# Mutating a nanobody against a DUF4265 protein

The target is a DUF4265 domain-containing protein from Paenibacillus baekrokdamisoli.

Target sequence: MQLCFDGMGREIEILDVTQIDVDTVRMEENPIFTDRVSFGDIIKVREDKDTYHYIETLKKSKLARYTWLLTKEASESQALMELKNQVMRMNGNFQQVFGGLVIINVPVDSEFNVEEAINNIVER

Starting nanobody sequence: QVQLVESGGGLVQAGGSLRLSCAASGSISSILGMGWYRQAPGKQRELVAAIELFDGTRYADSVKGRFTISRDNAKNTVYLQMNSLKPGDTAVYYCNLVDFPLNKVSEYWGQGTQVTVSS

Folding the sequences together gives this model.
Amino acid sequence: MQLCFDGMGREIEILDVTQIDVDTVRMEENPIFTDRVSFGDIIKVREDKDTYHYIETLKKSKLARYTWLLTKEASESQALMELKNQVMRMNGNFQQVFGGLVIINVPVDSEFNVEEAINNIVER
Amino acid sequence: QVQLVESGGGLVQAGGSLRLSCAASGSISSILGMGWYRQAPGKQRELVAAIELFDGTRYADSVKGRFTISRDNAKNTVYLQMNSLKPGDTAVYYCNLVDFPLNKVSEYWGQGTQVTVSS
């Protein structure tokens, strides 16, 4: 779905969604250029031609969002793959874009320390 | 702020070649990627080619094998070599840069350069 988040057509991203109702979608990935909306949020949209404009968040996911820029070695490491698997097992989300930008969503009530896990990967 | 200066557009016969250049200057932090988009009249802007971290490259299916993206990191410059040009490649070509200042993804655009391919 082609989504616009700034109301003016400047911030347009093509993002995976699940259609909930005629004007309502659940986000299946994080937008890259905004943190106003995150993976798992249920949002109201308005169609204008081929673009869907963000209107409001109807329900926020119970996930916390984190972003890191990693080195090539960390981005390609087995340790990062293991972190991805851990995050997915706890019903989180993992995105890797531009080769080295990693975005992670984990449950807000989790005792899992994502920041510590990333620091251990970078320090290796 | 980041400034993008594009060059190399023009008029060329079908089957010909052009090389686009885009030089970036200003307060650049950590470039996540640079690339080229194009927009023909009445159409949406589309990705043509991008070069990302660790020399990852992406191409639109319509240009694969004909266009090559490259960069010169010393000059903060990206190039698009366009070979075997077709009338359907006629568009305004925009340079794009994605930067990561202060843990924030920021996007910058050039003013565009016209490419016209005649039959």
């Amino acid at each position: 779905m082609q989504l616009c988040f700034d109301g003016m057509g400047r911030e347009i991203e093509i993002l995976d969604v699940t259609q909930i109702d005629v004007d309502t979608v659940r986000m299946e990935e994080n937008p890259i250029f905004t943190d106003r909306v995150s993976f798992g949020d249920i949002i109201k949209v308005r169609e204008d031609k081929d673009t869907y404009h963000y209107i409001e968040t109807l329900k926020k996911s119970k996930l916390a969002r984190y972003t890191w820029l990693l080195t090539k070695e960390a981005s390609e490491s087995q340790a990062l793959m293991e972190l991805k698997n851990q995050v997915m097992r706890m019903n989180g989300n993992f995105q890797q874009v531009f080769g080295g930008l990693v975005i992670i969503n984990v449950p807000v009530d989790s005792e899992f320390n994502v920041e510590e896990a990333i620091n251990n990967i970078v320090e290796r | 702020q980041v400034q993008l200066v594009e060059s190399g557009g023009g008029l060329v016969q079908a089957g010909g070649s052009l090389r686009l250049s885009c030089a970036a200057s200003g307060s650049i932090s950590s470039i996540l990627g640079m690339g080229w988009y194009r927009q023909a009249p009445g159409k949406q802007r589309e990705l043509v080619a991008a070069i990302e971290l660790f020399d990852g490259t992406r191409y639109a299916d319509s240009v694969k094998g004909r266009f090559t993206i490259s960069r010169d990191n010393a000059k903060n410059t990206v190039y698009l070599q366009m070979n075997s040009l077709k009338p359907g490649d006629t568009a305004v070509y925009y340079c794009n840069l994605v930067d990561f200042p202060l843990n924030k993804v920021s996007e910058y655009w050039g003013q565009g350069t016209q490419v016209t391919v005649s039959s």

Residues are numbered sequentially along each chain, without an antibody numbering scheme. All structures and effects described here come from computational prediction, not from measurement.

The site is largely hydrophobic. The target's loop residue F98 meets the binder's L32 (CDR1), E52 and L53 (CDR2), and V98 (CDR3), and forms a backbone hydrogen bond with L53. The binder's F54 lies against the target's T71, G99 and G100 and the helical K72 and S75. CDR3 also covers the target's I32, F33, T67, L69 and L101.

Each trial mutates the reference, meaning the best design so far, and is compared with it.

## Trial 1: F100E and E107Q

Together, F100E and E107Q boost predicted affinity for the target. In CDR3, F100 touches the target's T67, L69 and L101, whereas E100 keeps only L69. Q107 retains contact with the target's F33 and adds a hydrogen bond to the I12 backbone, plausibly because an amide can donate where a carboxylate cannot. The binder's R45, V105 and W109 also gain contacts with the target's Q2, L101 and I12, respectively. Both mutations enter the reference.

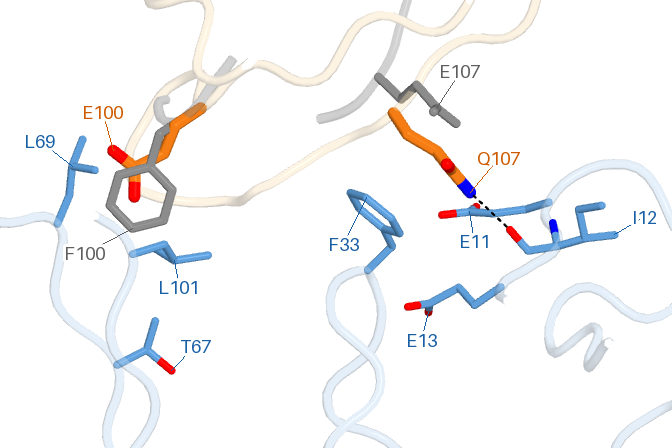
F100E and E107Q near the target's I12, F33, L69 and L101, with old side chains gray, new ones orange and target residues blue. In every panel, a dashed line is a polar contact in that particular model; the discussion ignores those that don't recur across predictions.

## Trial 2: F54Y and Q107E

With F54Y and Q107E applied, binding is presumably much reduced. The variant cannot be placed reliably, so its contacts are unknown. Tyrosine adds a hydroxyl to the CDR2 ring lying against the target's G99 and G100, while glutamate removes the amide that bonds to its I12. Either could be costly, and the reference stands.

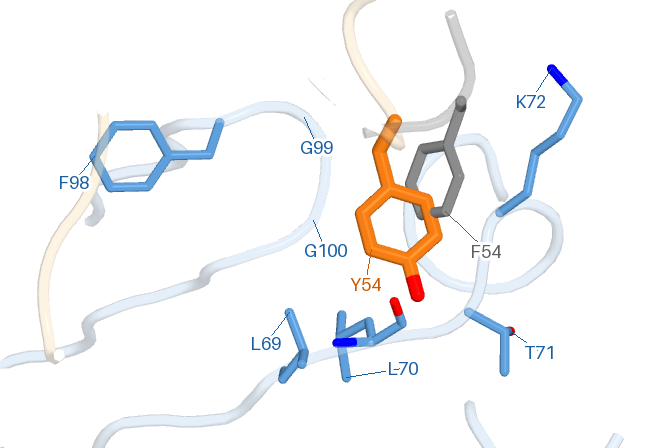
F54Y, overlaid on the reference pose, near the target's T71, K72, G99 and G100.

## Trial 3: K104R and S106V

For the K104R and S106V variant, the predicted result is a gain in binding over the reference. The contacts do not explain it: CDR3 position 104 makes no consistent contact with either side chain, and 106 only grazes the target's F33. Valine favors an extended backbone and may steady the loop. Both mutations are carried forward.

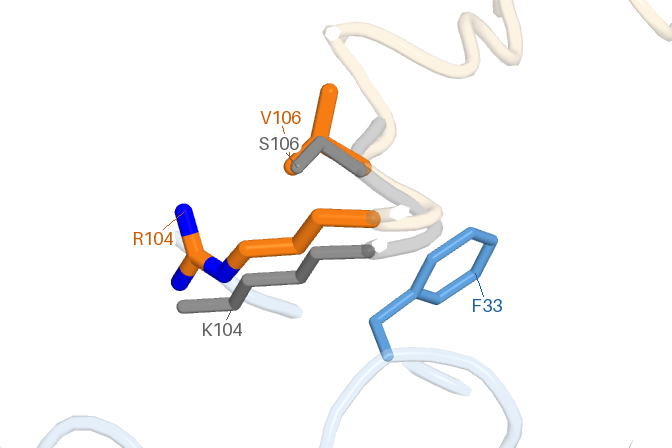
K104R and S106V with the target's F33.

## Trial 4: S30N and V98A

The modelled affinity conferred by S30N and V98A trails far behind that of the reference. No dependable binding position emerges. S30 in CDR1 has no lasting contact to lose, but V98 in CDR3 touches both F33 and F98 of the target. Alanine may leave a gap between those rings, although S30N could also contribute. Neither mutation is kept.

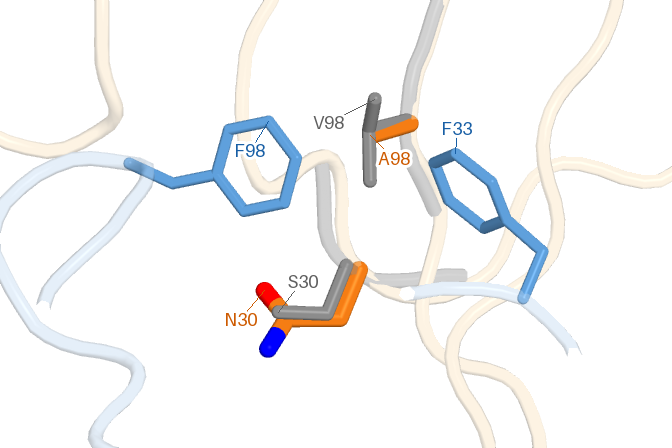
S30N and V98A, overlaid on the reference pose, with the target's F33 and F98.

## Trial 5: V98I and Q107E

With V98I and Q107E in place, the binder is predicted to underperform the reference by a wide margin. Its placement is again uncertain. Isoleucine adds bulk beside the target's F33 and F98, and glutamate replaces the amide bonded to its I12. Sharing Q107E with trial 2 makes that mutation suspect without isolating it. The reference is unchanged.

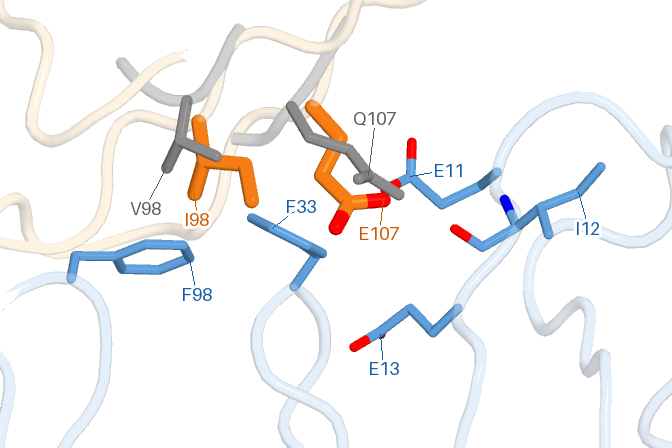
V98I and Q107E, overlaid on the reference pose, near the target's I12, F33 and F98.

## Trial 6: L53F and V105I

Computed binding after L53F and V105I is far worse than that of the reference. In CDR3, I105 touches the target's F33 and L101 just as valine does. In CDR2, however, F53 loses the backbone hydrogen bond to the target's F98 and merely brushes it, perhaps because the ring displaces the main chain. The binder's Q44 gains contact with the target's M1, but W109 loses a hydrogen bond to the I12 backbone. The pair is discarded.

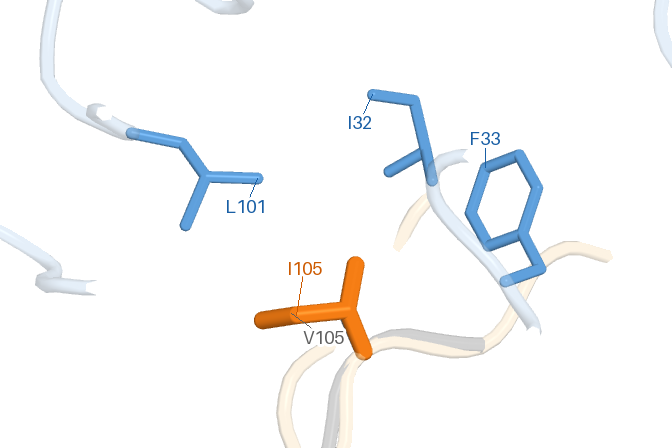
V105I beside the target's I32, F33 and L101.

## Trial 7: E52G and L53I

The E52G and L53I mutations severely compromise predicted affinity. Both CDR2 residues leave the target's F98, and the binder adopts a different pose in which they only skim the target's I20, D21 and I42. Glycine removes a contacting side chain and isoleucine branches close to the backbone, so either might unsettle the hydrogen-bonded loop. The reference stays.

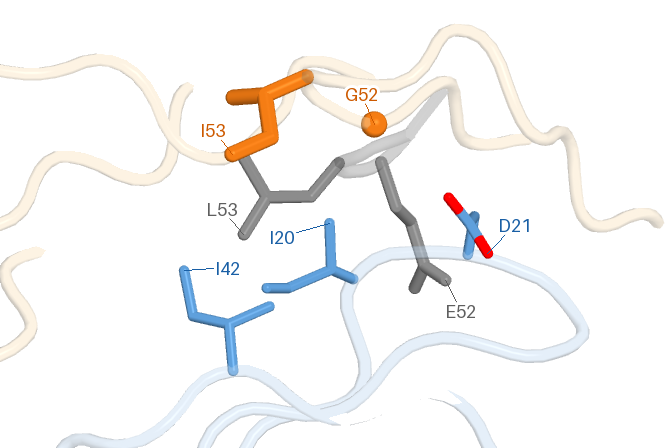
E52G and L53I near the target's I20, D21 and I42, with the reference binder laid onto the variant's pose.

## Trial 8: L32H and L53I

With L32H and L53I applied, binding is expected to drop sharply. The model settles on no trustworthy arrangement. L32 in CDR1 normally rests against the target's L69 and F98, a nonpolar surface that probably suits histidine poorly, and L53I again alters the residue bonded to F98. Neither is retained.

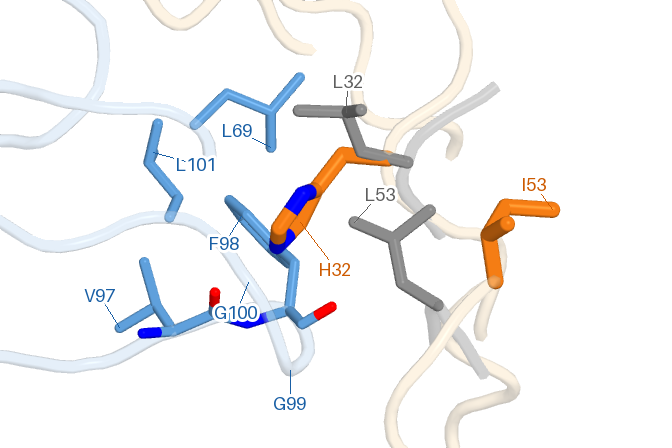
L32H and L53I, overlaid on the reference pose, near the target's L69, F98 and L101.

## Trial 9: L32Y and L53Y

For the L32Y and L53Y variant, the prediction is a large loss of binding relative to the reference. The complex is too uncertain to read contacts from. Both leucines adjoin the target's F98, where bulky, rigid rings may not fit. Both leucines are kept.

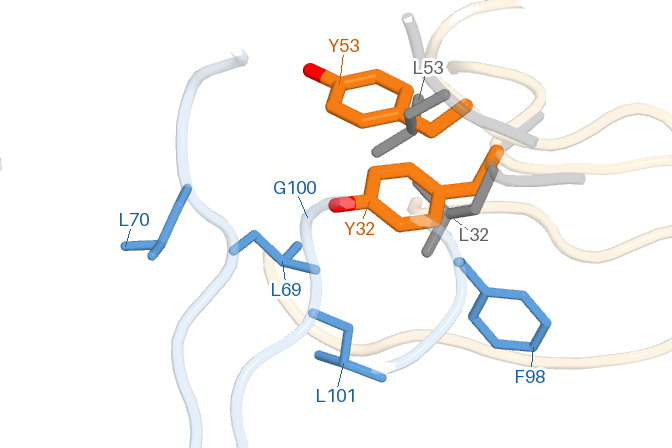
L32Y and L53Y near the target's L69, F98 and L101.

## Trial 10: F54I and V98P

The predicted affinity conferred by F54I and V98P falls far below that of the reference. No reliable pose is found. Isoleucine lacks the flat face that F54 presents to the target's G99 and G100, while proline constrains the CDR3 backbone beside the target's F33 and F98. Their effects cannot be separated, and both are dropped.

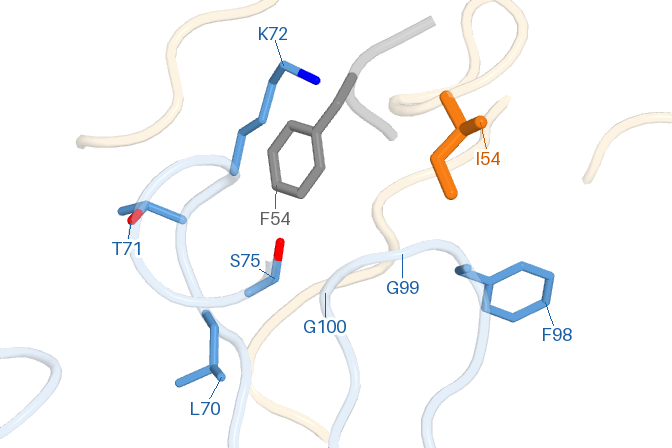
F54I near the target's T71, K72, G99 and G100.

## Trial 11: G33M and T57L

With G33M and T57L in place, the binder is predicted to outperform the reference. G33 in CDR1 makes no regular contact, whereas M33 reaches the target's F98. A flexible, nonpolar side chain plausibly fills spare room beside that ring. Position 57 in CDR2 has no stable contact before or after, though its contribution cannot be excluded. The framework residue Q39 also gains a hydrogen bond to the target's Q2. This variant becomes the reference.

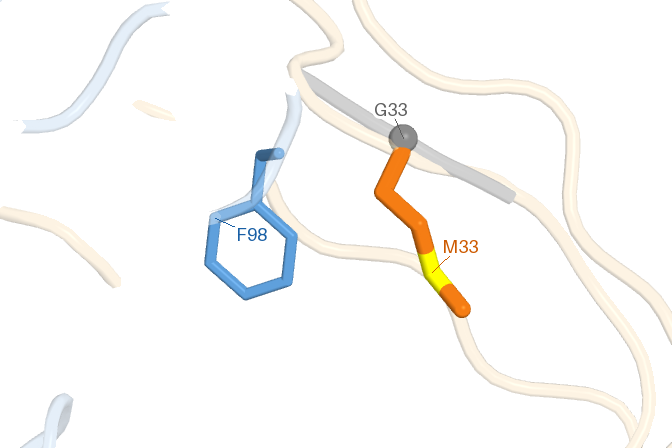
G33M beside the target's F98.

## Trial 12: F54M and E100V

Modelled binding after F54M and E100V is much worse than that of the reference. M54 keeps the target's K72 and G99 but loses T71 and G100. V100 sits more firmly than glutamate against the target's L69, yet the pose shifts. The binder's L32 trades L69 for L101, and Q39 loses its hydrogen bonds to the target's Q2 and D50. New contacts from the binder's L53 and N103 apparently do not compensate, and the reference holds.

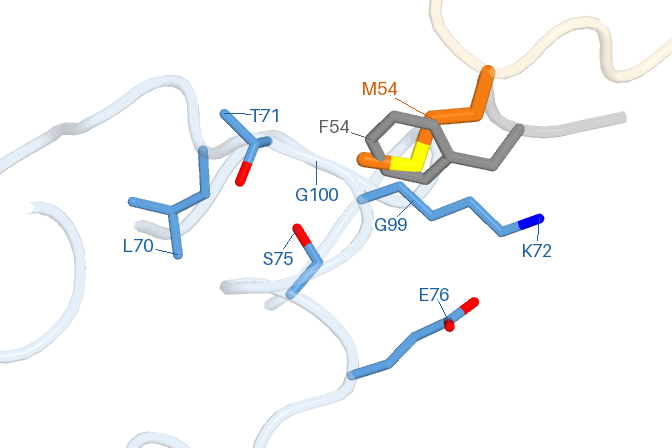
F54M near the target's T71, K72, G99 and G100.

## Trial 13: M33I and E100V

The M33I and E100V mutations compromise predicted affinity. I33 touches the target's F33 as well as F98, and V100 again leans on its L69. As in trial 12, however, the pose shifts, the binder's L32 leaves L69, and Q39 loses its hydrogen bonds. The repetition suggests that E100V improves local packing at the expense of the overall fit. Neither mutation is adopted.

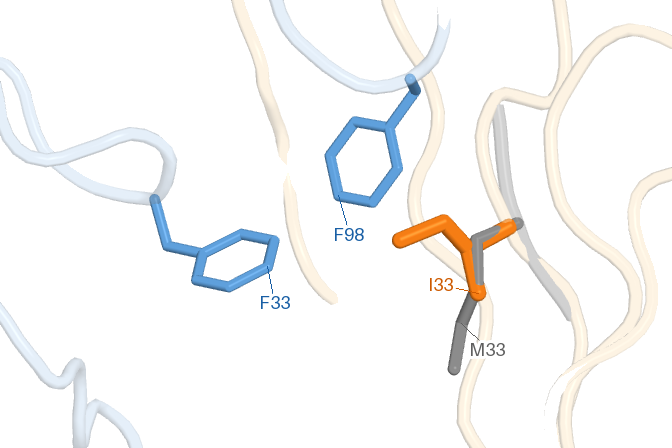
M33I beside the target's F33 and F98, with the reference binder laid onto the variant's pose.

## Trial 14: V98I and V105I

With V98I and V105I applied, binding is presumably reduced. Both CDR3 residues keep their target partners, F33 and F98 for position 98 and F33 and L101 for position 105, so the contacts offer no explanation. The extra carbons may crowd spaces that valine already fills. The valines remain.

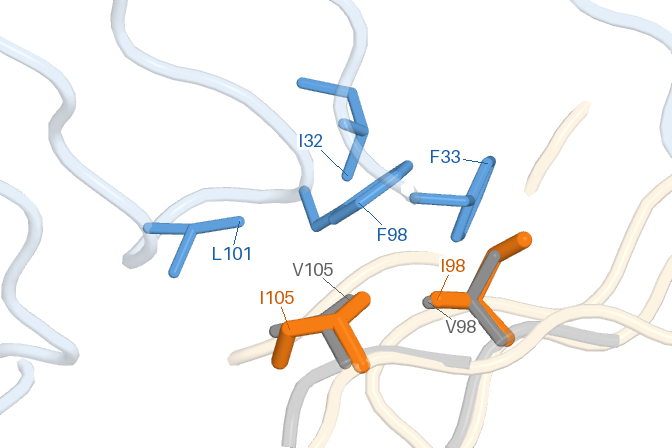
V98I and V105I among the target's I32, F33, F98 and L101.

## Trial 15: F54W and Q107Y

For the F54W and Q107Y variant, the computed result is a steep loss of binding relative to the reference. W54 keeps the phenylalanine's partners and adds the target's S75. Y107 hydrogen-bonds to the backbone of the target's R10, E11 and I12, and the binder's W109 gains the target's I14. These richer contacts do not account for the loss, though the larger rings may impose strain. The variant is set aside.

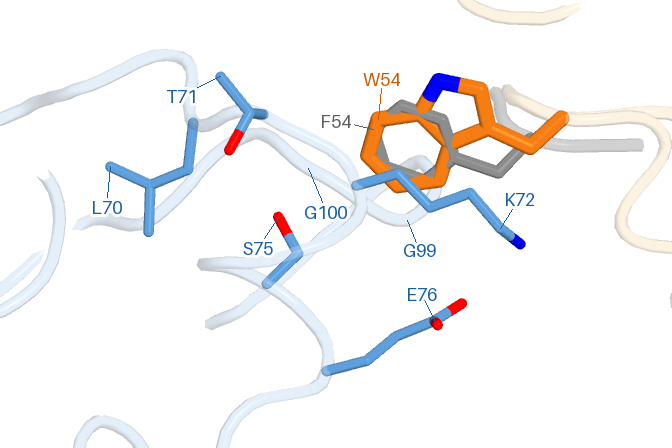
F54W near the target's T71, K72, S75, G99 and G100.

## Trial 16: E52T and F54I

The expected affinity conferred by E52T and F54I lags far behind that of the reference. The binder has no well-defined position. Threonine shortens the side chain touching the target's F98, and isoleucine removes the ring over its G99 and G100, so CDR2 may lose support on both sides. The reference is retained.

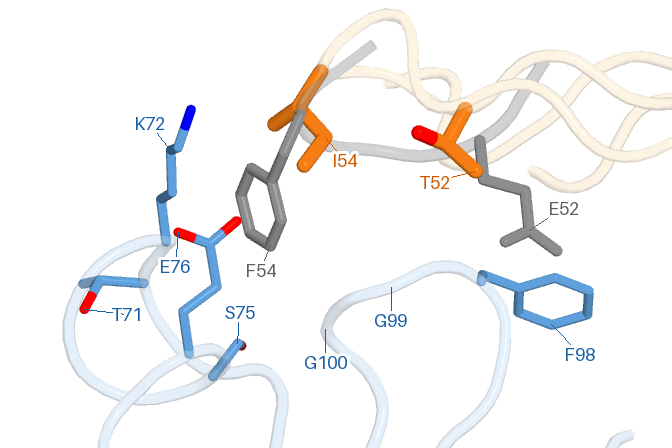
E52T and F54I, overlaid on the reference pose, near the target's K72, F98, G99 and G100.

## Trial 17: E100F and Q107E

With E100F and Q107E in place, the binder is predicted to underperform the reference. These mutations reverse trial 1. F100 regains the target's T67, L69 and L101, and the binder's L53 and V105 add contacts. However, E107 loses the hydrogen bond to the target's I12, and the framework's Q39 and Q44 lose theirs to Q2, D50 and M1. The polar contacts seem to outweigh the recovered packing, and the reference stands.

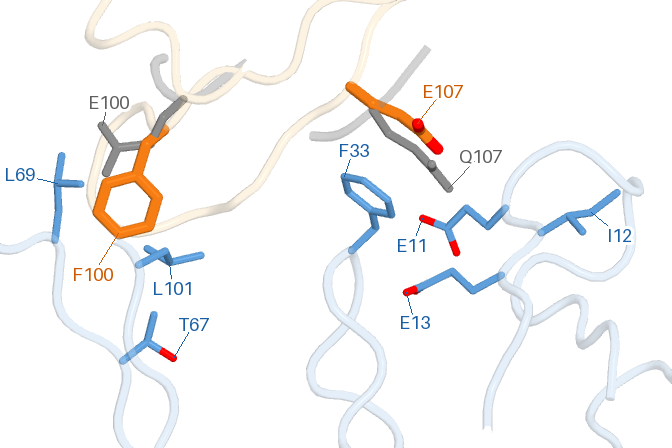
E100F and Q107E near the target's I12, F33, L69 and L101.

## The final design

The best design comes from trial 11 and carries G33M, T57L, F100E, K104R, S106V and E107Q. Its predicted binding is far better than that of the starting nanobody, and its interface is modelled with confidence.

Final sequence: QVQLVESGGGLVQAGGSLRLSCAASGSISSILMMGWYRQAPGKQRELVAAIELFDGLRYADSVKGRFTISRDNAKNTVYLQMNSLKPGDTAVYYCNLVDEPLNRVVQYWGQGTQVTVSS

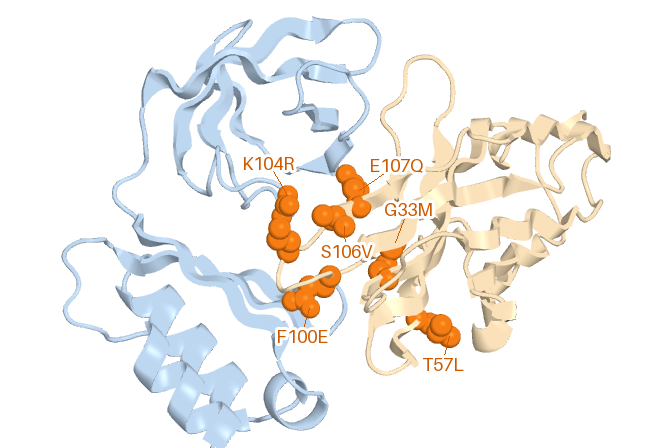
The whole final complex, with the target pale blue, the binder pale orange and side chains that differ from the start as orange spheres.

## What this target wants from a binder

Because the mutations come in pairs, single-position preferences are inferences. The predictions favor surrounding the target's F98 with moderately sized side chains: the binder's L32, M33, E52 and V98, plus L53 with its backbone hydrogen bond. They favor valine at binder positions 98 and 105, beside the target's F33, and phenylalanine at 54, against its T71, K72, G99 and G100.

They also favor a polar flank. The binder's Q107 and W109 hydrogen-bond to the target's I12 backbone, while the framework's Q39, Q44 and R45 engage its M1, Q2 and D50. Glutamate at binder position 100 is compatible with this arrangement, whereas every variant that returns a hydrophobic residue there loses the Q39 bonds.

On these predictions, the changes to avoid are rings at binder positions 32 and 53, isoleucine at 53, replacements for E52, F54 or V98, glutamate or tyrosine at 107, and extra packing that disturbs the hydrogen bonds elsewhere in the interface.